Q: What is the target?

A: A domain from Clostridiaceae, annotated as a putative Se/S carrier protein-like domain. The binder is a nanobody.

Q: I have the sequences, numbered sequentially along each chain rather than by an antibody scheme.

Target: MDIYYVITFQNTHGAISGESILKNNNIKVEIMPTPTVITKSCGISIKIETEFIEQVKSLVEKGELVIKNIYEKSGTGYKTYTI

Starting nanobody: QVQLVETGGGLVQAGGSLRLSCAASGRTGGFNQMAWFRQAPGTEREFVALITISGRTKYADSVKGRFVISRDNDKNMAYLQMNSLKSEDTAIYYCGAIDAYAFGPELVMELIEYWGQGTQVTVSS

This is the structural model for those sequences.
């Protein structure tokens, strides 16, 4: 069972901006609907593969990327990935 | 309804110290980020420091090495320990909170969801 990450955003503008920033940094992104178990986020999320998670953390820490949360998907469950 | 209340401001001599507190109420979870800003008369509100729920911090260059931000997630509190105070530190200090991660100082101010009322810090020379 593969592990991947879901990036959530406060609003649609944040999601669109985040997608552009990630692509400009050569990170493979997949747009997906935000899982229904994740509340208080906009309905658009970005899936990224495990190999990119450290690059994503770096972009957030540098202030280049604004996100609401990151979740780790494993099997049928999601858990918060702490930044 | 979320409220942020700052305490701990006052008058202090240059070279002295103060500790500011920010109490968050009306919410059962911590915020992803809490931050301090300040505004002196005739100036724009400026970034001072931020701290994430996991304890990561960022500081404005003007306060780095003198100020320490911290938080107590169990009490929904943020703190600003201000040491080696200068007259240039005189300002109203505001606590802000956001349920997102935004490390760029200008972006943090625009994205703050909740602001406190502010507490006055006056540093006499």
């Amino acid at each position: 069972m593969d592990i991947y990450y879901v990036i959530t955003f406060q609003n649609t503008h944040g999601a669109i901006s985040g997608e552009s920033i990630l692509k400009n940094n050569n990170i493979k992104v997949e747009i997906m609907p935000t899982p229904t178990v994740i509340t208080k986020s906009c309905g658009i999320s970005i899936k990224i593969e495990t190999e990119f998670i450290e690059q994503v953390k770096s972009l957030v820490e540098k202030g280049e990327l604004v996100i609401k949360n990151i979740y780790e998907k494993s099997g049928t469950g999601y858990k918060t990935y702490t930044i | 309804q979320v409220q942020l209340v700052e305490t701990g401001g006052g008058l202090v001599q240059a070279g002295g110290s103060l500790r500011l507190s920010c109490a968050a109420s009306g919410r059962t979870g911590g915020f992803n980020q809490m931050a301090w800003f300040r505004q002196a008369p005739g100036t724009e509100r400026e970034f001072v420091a931020l701290i994430t729920i996991s304890g990561r911090t960022k500081y404005a260059d003007s306060v780095k090495g003198r100020f320490v931000i911290s938080r107590d997630n169990d009490k929904n509190m943020a703190y600003l320990q201000m040491n080696s105070l200068k007259s240039e530190d005189t300002a109203i200090y505001y606590c802000g909170a956001i349920d997102a991660y935004a490390f760029g100082p200008e972006l943090v101010m625009e994205l703050i969801e909740y602001w406190g009322q502010g507490t006055q810090v006056t540093v006499s020379s």

Where is the site?

A: It spans the target's helix around Glu61, the strand from Ile67 to Asn69, and loop residues including Gln10, Val66 and Ile83. All structures and binding effects here are computed, not measured, and may be mistaken. Each step mutates the nanobody and is compared with the parent sequence, the best design so far.

Q: Arg56 in CDR2 forms a salt bridge with target Glu61, rests against Ile83 and lies near Lys57. Say we introduce p.Arg56Ser. Predicted gain, loss, or no real change in binding?

A: Gain, and it carries forward. Ser56 only grazes Glu61 and Ile83, but binder Thr52, Ile53 and Asp99 pick up contacts. Removing a positive charge near target Lys57 may outweigh losing the salt bridge.

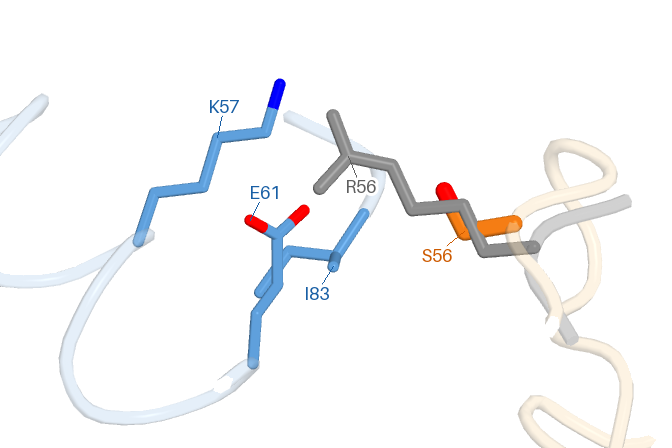
Position 56 in p.Arg56Ser (old side chain gray, new orange), with target Lys57, Glu61 and Ile83 (blue). Here and below, any dashes link polar atoms that lie close in one sampled model; the text follows the consensus of the predictions, so the two can differ.

Q: Gly29 in CDR1 has no lasting target contact. Is p.Gly29Glu a predicted upgrade or downgrade?

A: An upgrade, and it is kept. Glu29 has no lasting contact either, so the contacts don't explain it.

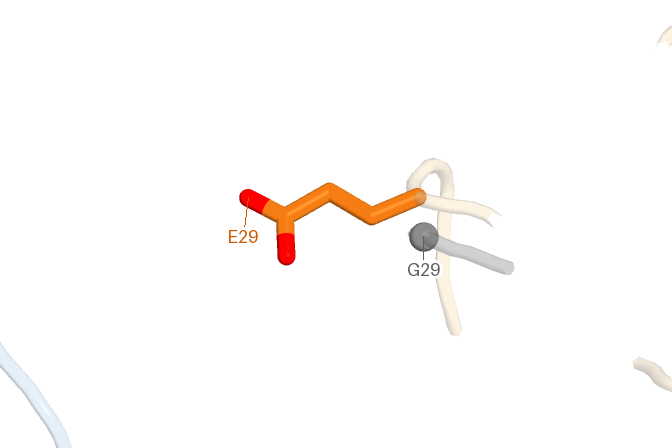
The p.Gly29Glu mutation, with no target residue near enough to draw.

Q: Ile53 leans on target Thr82, while Ser54 and Asp99 hydrogen-bond to Ile83 and Lys68. True or false: p.Ile53Val/p.Ser54Asp/p.Asp99Asn is predicted to outperform the parent sequence.

A: False, it falls far behind, with no reliable pose. Aspartate may sit poorly beside the target's backbone oxygens, but no mutation is isolated.

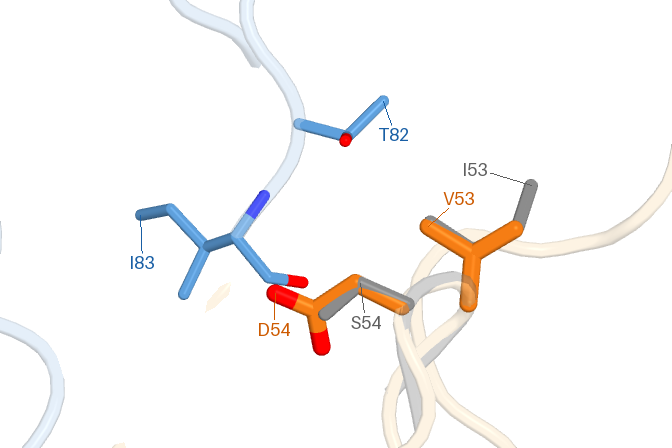
The p.Ile53Val/p.Ser54Asp mutations overlaid on the parent pose, with target Thr82 and Ile83.

Q: In CDR3, Ala100 touches target Gln10. Tyr101 lies against Ile67 and Ile83 and hydrogen-bonds to both backbones. With p.Ala100Ile/p.Tyr101Trp, does predicted binding rise, fall or hold?

A: It falls steeply, and no convincing complex emerges. Tryptophan is bulkier and lacks tyrosine's hydroxyl, though the branched Ile100 could also be responsible.

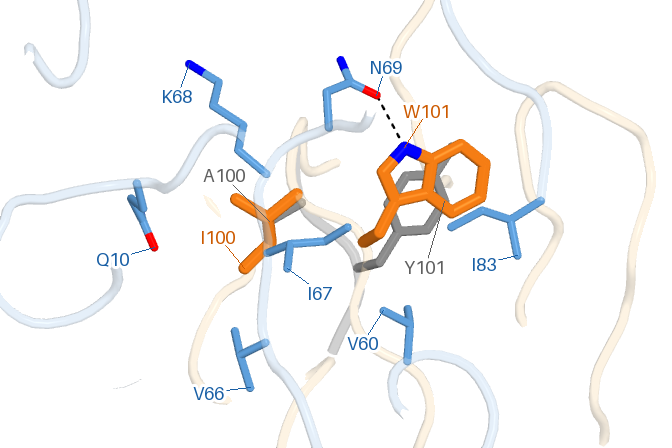
The p.Ala100Ile/p.Tyr101Trp mutations, with target residues including Gln10, Ile67 and Ile83.

Q: Phe103 rests on target Val60 and Glu61, and Leu107 brushes Gly63 and Val66. Is p.Phe103Tyr/p.Leu107Met an expected upgrade or downgrade?

A: A large downgrade, leaving the pose uncertain. An added hydroxyl might fit badly against the helix, but Met107 cannot be excluded.

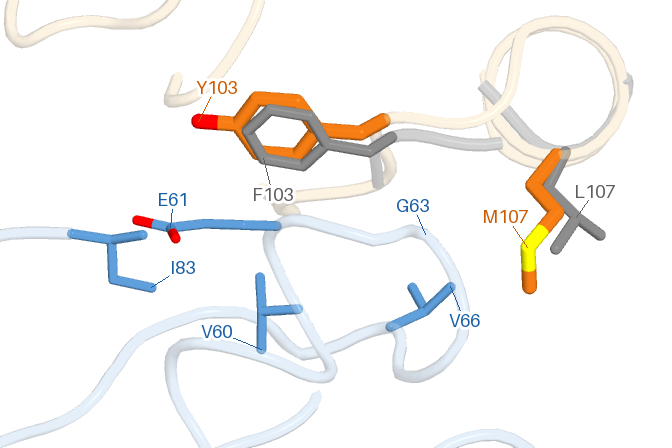
The p.Phe103Tyr/p.Leu107Met mutations, with target Val60, Glu61, Gly63, Val66 and Ile83.

Q: Asn32 in CDR1 hydrogen-bonds to target Asn69 and the Lys68 backbone, Ile98 grazes Gln10, and Tyr101 bridges Ile67 and Ile83. True or false: p.Asn32Asp/p.Ile98Thr/p.Tyr101His should beat the parent sequence in prediction.

A: False, it does far worse and has no dependable placement. Aspartate lacks asparagine's side-chain hydrogen-bond donor, and histidine is shorter than tyrosine; either might matter.

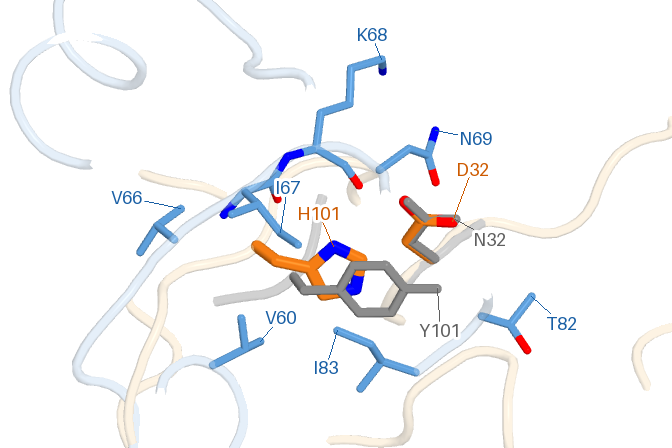
The p.Asn32Asp/p.Tyr101His mutations overlaid on the parent pose, with target residues including Ile67, Lys68, Asn69 and Ile83.

Q: Ser56 and Ile98 only skim target Glu61 and Gln10, respectively. Say we make p.Ser56Thr/p.Ile98Asn. Predicted gain, loss or no change?

A: A large loss, with no trustworthy pose. Such faint contacts don't explain it, though Ile98 might support CDR3's shape.

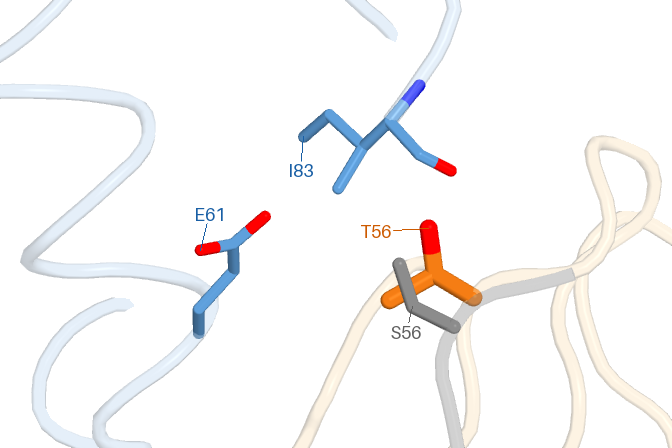
The p.Ser56Thr mutation, with target Glu61 and Ile83.

Q: Lys58 in CDR2 has no persistent target contact. Is p.Lys58Arg a computed upgrade or downgrade?

A: A downgrade. Arg58 hydrogen-bonds to the target's Glu61 backbone and binder Glu29 pairs with target Lys40, but Ile53 leaves Thr82 and Tyr101 loses its bond to Ile83. The lost contacts apparently matter more.

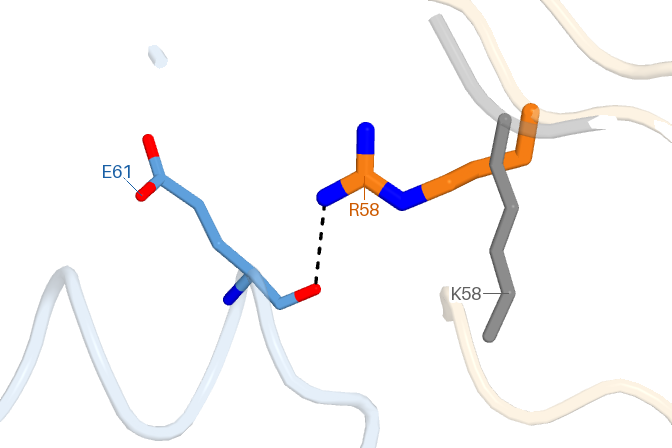
The p.Lys58Arg mutation, with target Glu61.

Q: Thr52 hydrogen-bonds to the target's Ile83 backbone, and Ser56 hardly reaches Glu61. True or false: p.Thr52Ser/p.Ser56Ile is predicted to outperform the parent sequence.

A: True, and both carry forward. Ser52 keeps the bond, and Ile56 nestles against Glu61 and Ile83. Binder Lys58 now bonds to Glu61's backbone and Phe103 reaches Ile83, while Leu111 leaves Val66. Uncharged packing around Ile83 plausibly helps, though the two mutations share the credit.

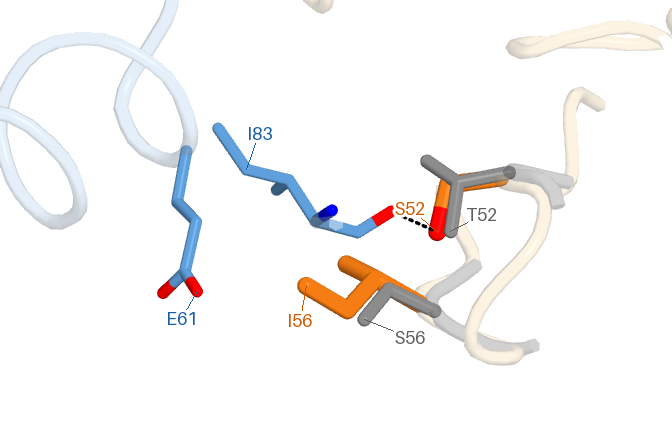
The p.Thr52Ser/p.Ser56Ile mutations, with target Glu61 and Ile83.

Q: Ile56 contacts target Glu61 and Ile83, Tyr101 contacts Val60, Ile67 and Ile83, and Leu107 brushes Gly63 and Val66. With p.Ile56Arg/p.Tyr101Leu/p.Leu107Arg, does modelled binding gain, lose or hold?

A: It loses heavily. Arg56 restores the Glu61 salt bridge and Arg107 meets Val66, but Leu101 gives up Val60 and the hydrogen bond to Ile83. Binder Asn32, Ser52 and Ile53 also shed contacts. Losing tyrosine's ring and hydroxyl may contribute.

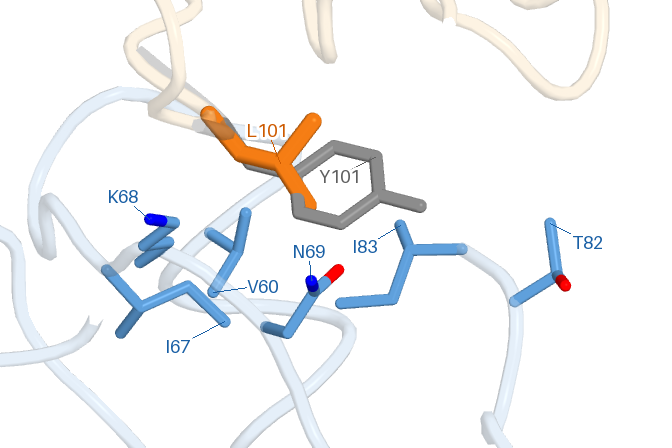
The p.Tyr101Leu mutation, with target residues including Val60, Ile67 and Ile83.

Q: Ser54 sits against target Ile83 with two hydrogen bonds, and Glu113 hydrogen-bonds to Gln10. Is p.Ser54Thr/p.Glu113Met a predicted upgrade or downgrade?

A: A large downgrade. The pose shifts, Thr54 loses the backbone-to-backbone bond, and Met113 only skims Gln10. Binder Ser52, Ile53 and Asp99 lose contacts too. Threonine's extra methyl may crowd the backbone pairing.

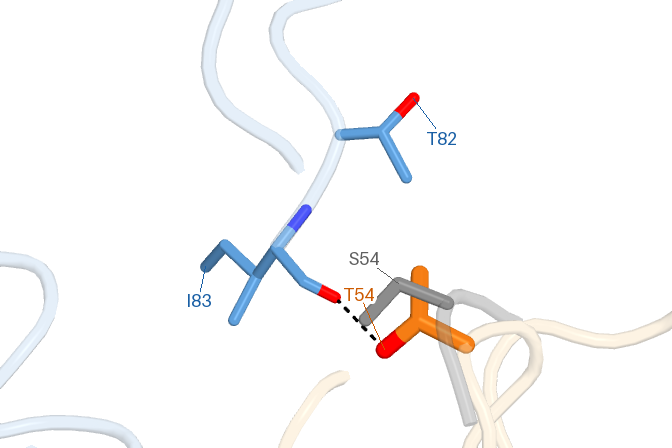
The p.Ser54Thr mutation, with target Thr82 and Ile83.

Q: Gln33 has no stable target contact, Ala100 touches target Gln10, and Gly104 grazes Gly63. True or false: p.Gln33Ile/p.Ala100Leu/p.Gly104Asn is expected to beat the parent sequence.

A: True, and all three are kept. Leu100 spans Gln10 and Lys68, Asn104 settles on Gly63, and Ile33 has no steady partner. The added packing may outweigh the hydrogen bonds that binder Asp99 and Glu113 lose.

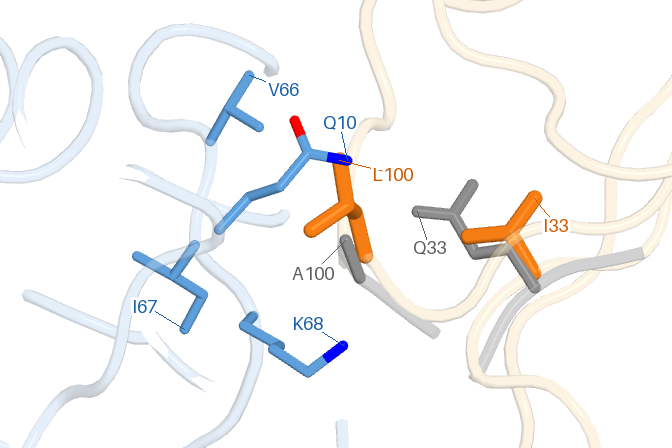
The p.Gln33Ile/p.Ala100Leu mutations, with target Gln10, Val66, Ile67 and Lys68.

Q: Leu100 lies against target Gln10 and Lys68. Say we introduce p.Leu100Gly. Predicted gain, loss or no change?

A: Loss. Gly100 makes only glancing contact, although binder Glu113 regains its bond to Gln10. This single mutation suggests leucine's packing is useful; glycine may also loosen the loop.

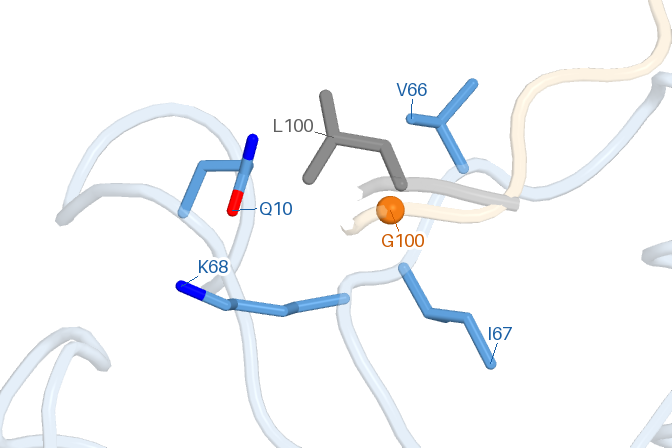
The p.Leu100Gly mutation, with target Gln10, Val66, Ile67 and Lys68.

Q: Asn32 bonds to target Lys68 and Asn69, Asp99 skims Lys68, and Leu100 covers Gln10 and Lys68. Is p.Asn32Arg/p.Asp99Asn/p.Leu100Glu a computed upgrade or downgrade?

A: A large downgrade. Arg32 keeps only the Asn69 bond, Asn99 still skims Lys68, and Glu100 trades Lys68 for Val66, forming no salt bridge. Binder Ile53 also leaves Thr82. A weaker hold on Lys68 is one possible cause.

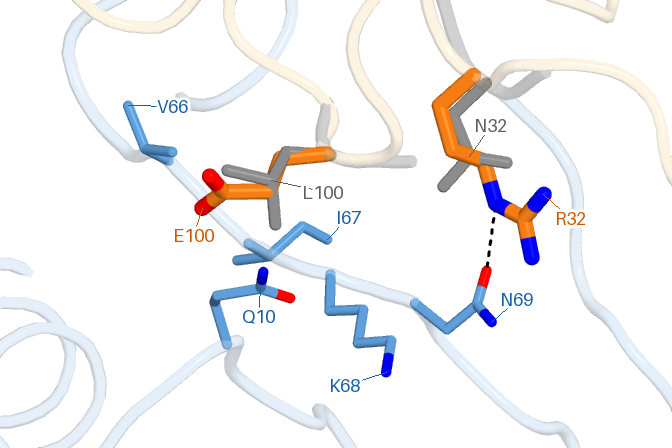
The p.Asn32Arg/p.Leu100Glu mutations, with target residues including Gln10, Lys68 and Asn69.

Q: Ser54 touches and hydrogen-bonds to target Ile83, while Glu106 has no steady contact. True or false: p.Ser54Gly/p.Glu106Gly is predicted to outperform the parent sequence.

A: False, they roughly tie, so the parent sequence stays. Gly54 keeps only the backbone-to-backbone bond, and Gly106 has no steady partner. Binder Ile53 leaves Thr82, while Leu100 gains Val66. Position 54 seems to need its backbone more than its side chain.

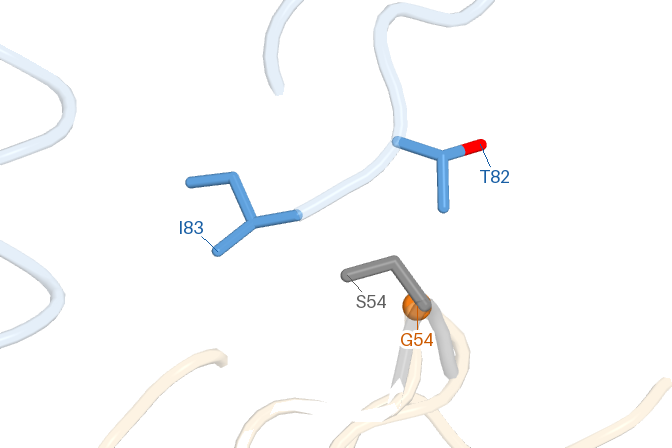
The p.Ser54Gly mutation, with target Thr82 and Ile83.

Q: Ser52 bonds to the target's Ile83 backbone, Leu100 meets Gln10 and Lys68, and Phe103 covers Val60, Glu61 and Ile83. With p.Ser52Gly/p.Leu100Tyr/p.Phe103Arg, does predicted binding rise, fall or hold?

A: It falls sharply, with no credible pose. A lost hydroxyl, a bulkier ring and a charge on a largely nonpolar patch could each contribute.

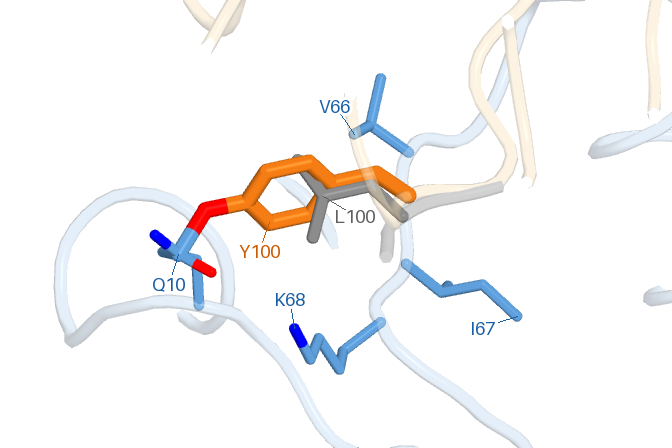
The p.Leu100Tyr mutation, with target Gln10, Val66, Ile67 and Lys68.

Q: Which design is best overall?

A: The one carrying p.Gly29Glu/p.Gln33Ile/p.Thr52Ser/p.Arg56Ile/p.Ala100Leu/p.Gly104Asn. It is predicted to bind far better than the starting nanobody, with a confidently modelled interface.

Its sequence: QVQLVETGGGLVQAGGSLRLSCAASGRTEGFNIMAWFRQAPGTEREFVALISISGITKYADSVKGRFVISRDNDKNMAYLQMNSLKSEDTAIYYCGAIDLYAFNPELVMELIEYWGQGTQVTVSS

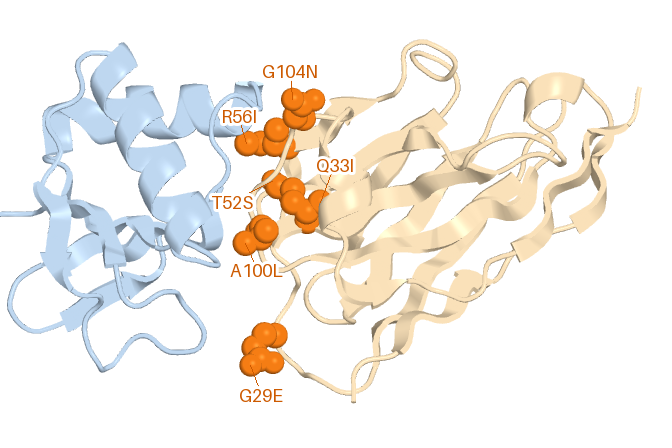
The final complex, target pale blue and binder pale orange, with side chains that differ from the start as orange spheres.

Q: What does this target want from a binder?

A: The predictions favor hydrogen bonds to its backbone, surrounded by snug, uncharged packing. In CDR2, that means a small hydroxyl at 52 and serine or glycine at 54 to bond with target Ile83, and an uncharged residue such as isoleucine at 56. In CDR3, Tyr101 bridges target Ile67 and Ile83, Phe103 covers the helix, and Leu100 packs against Gln10 and Lys68. In CDR1, Asn32 holds target Lys68 and Asn69, while Glu29 is favored for unclear reasons.

The predictions disfavor arginine at 56 or 58 and glycine at 100. Every variant replacing Asn32, Ile98, Tyr101 or Phe103, or enlarging Ser54, also fares far worse, though always alongside other mutations, so those warnings are less certain.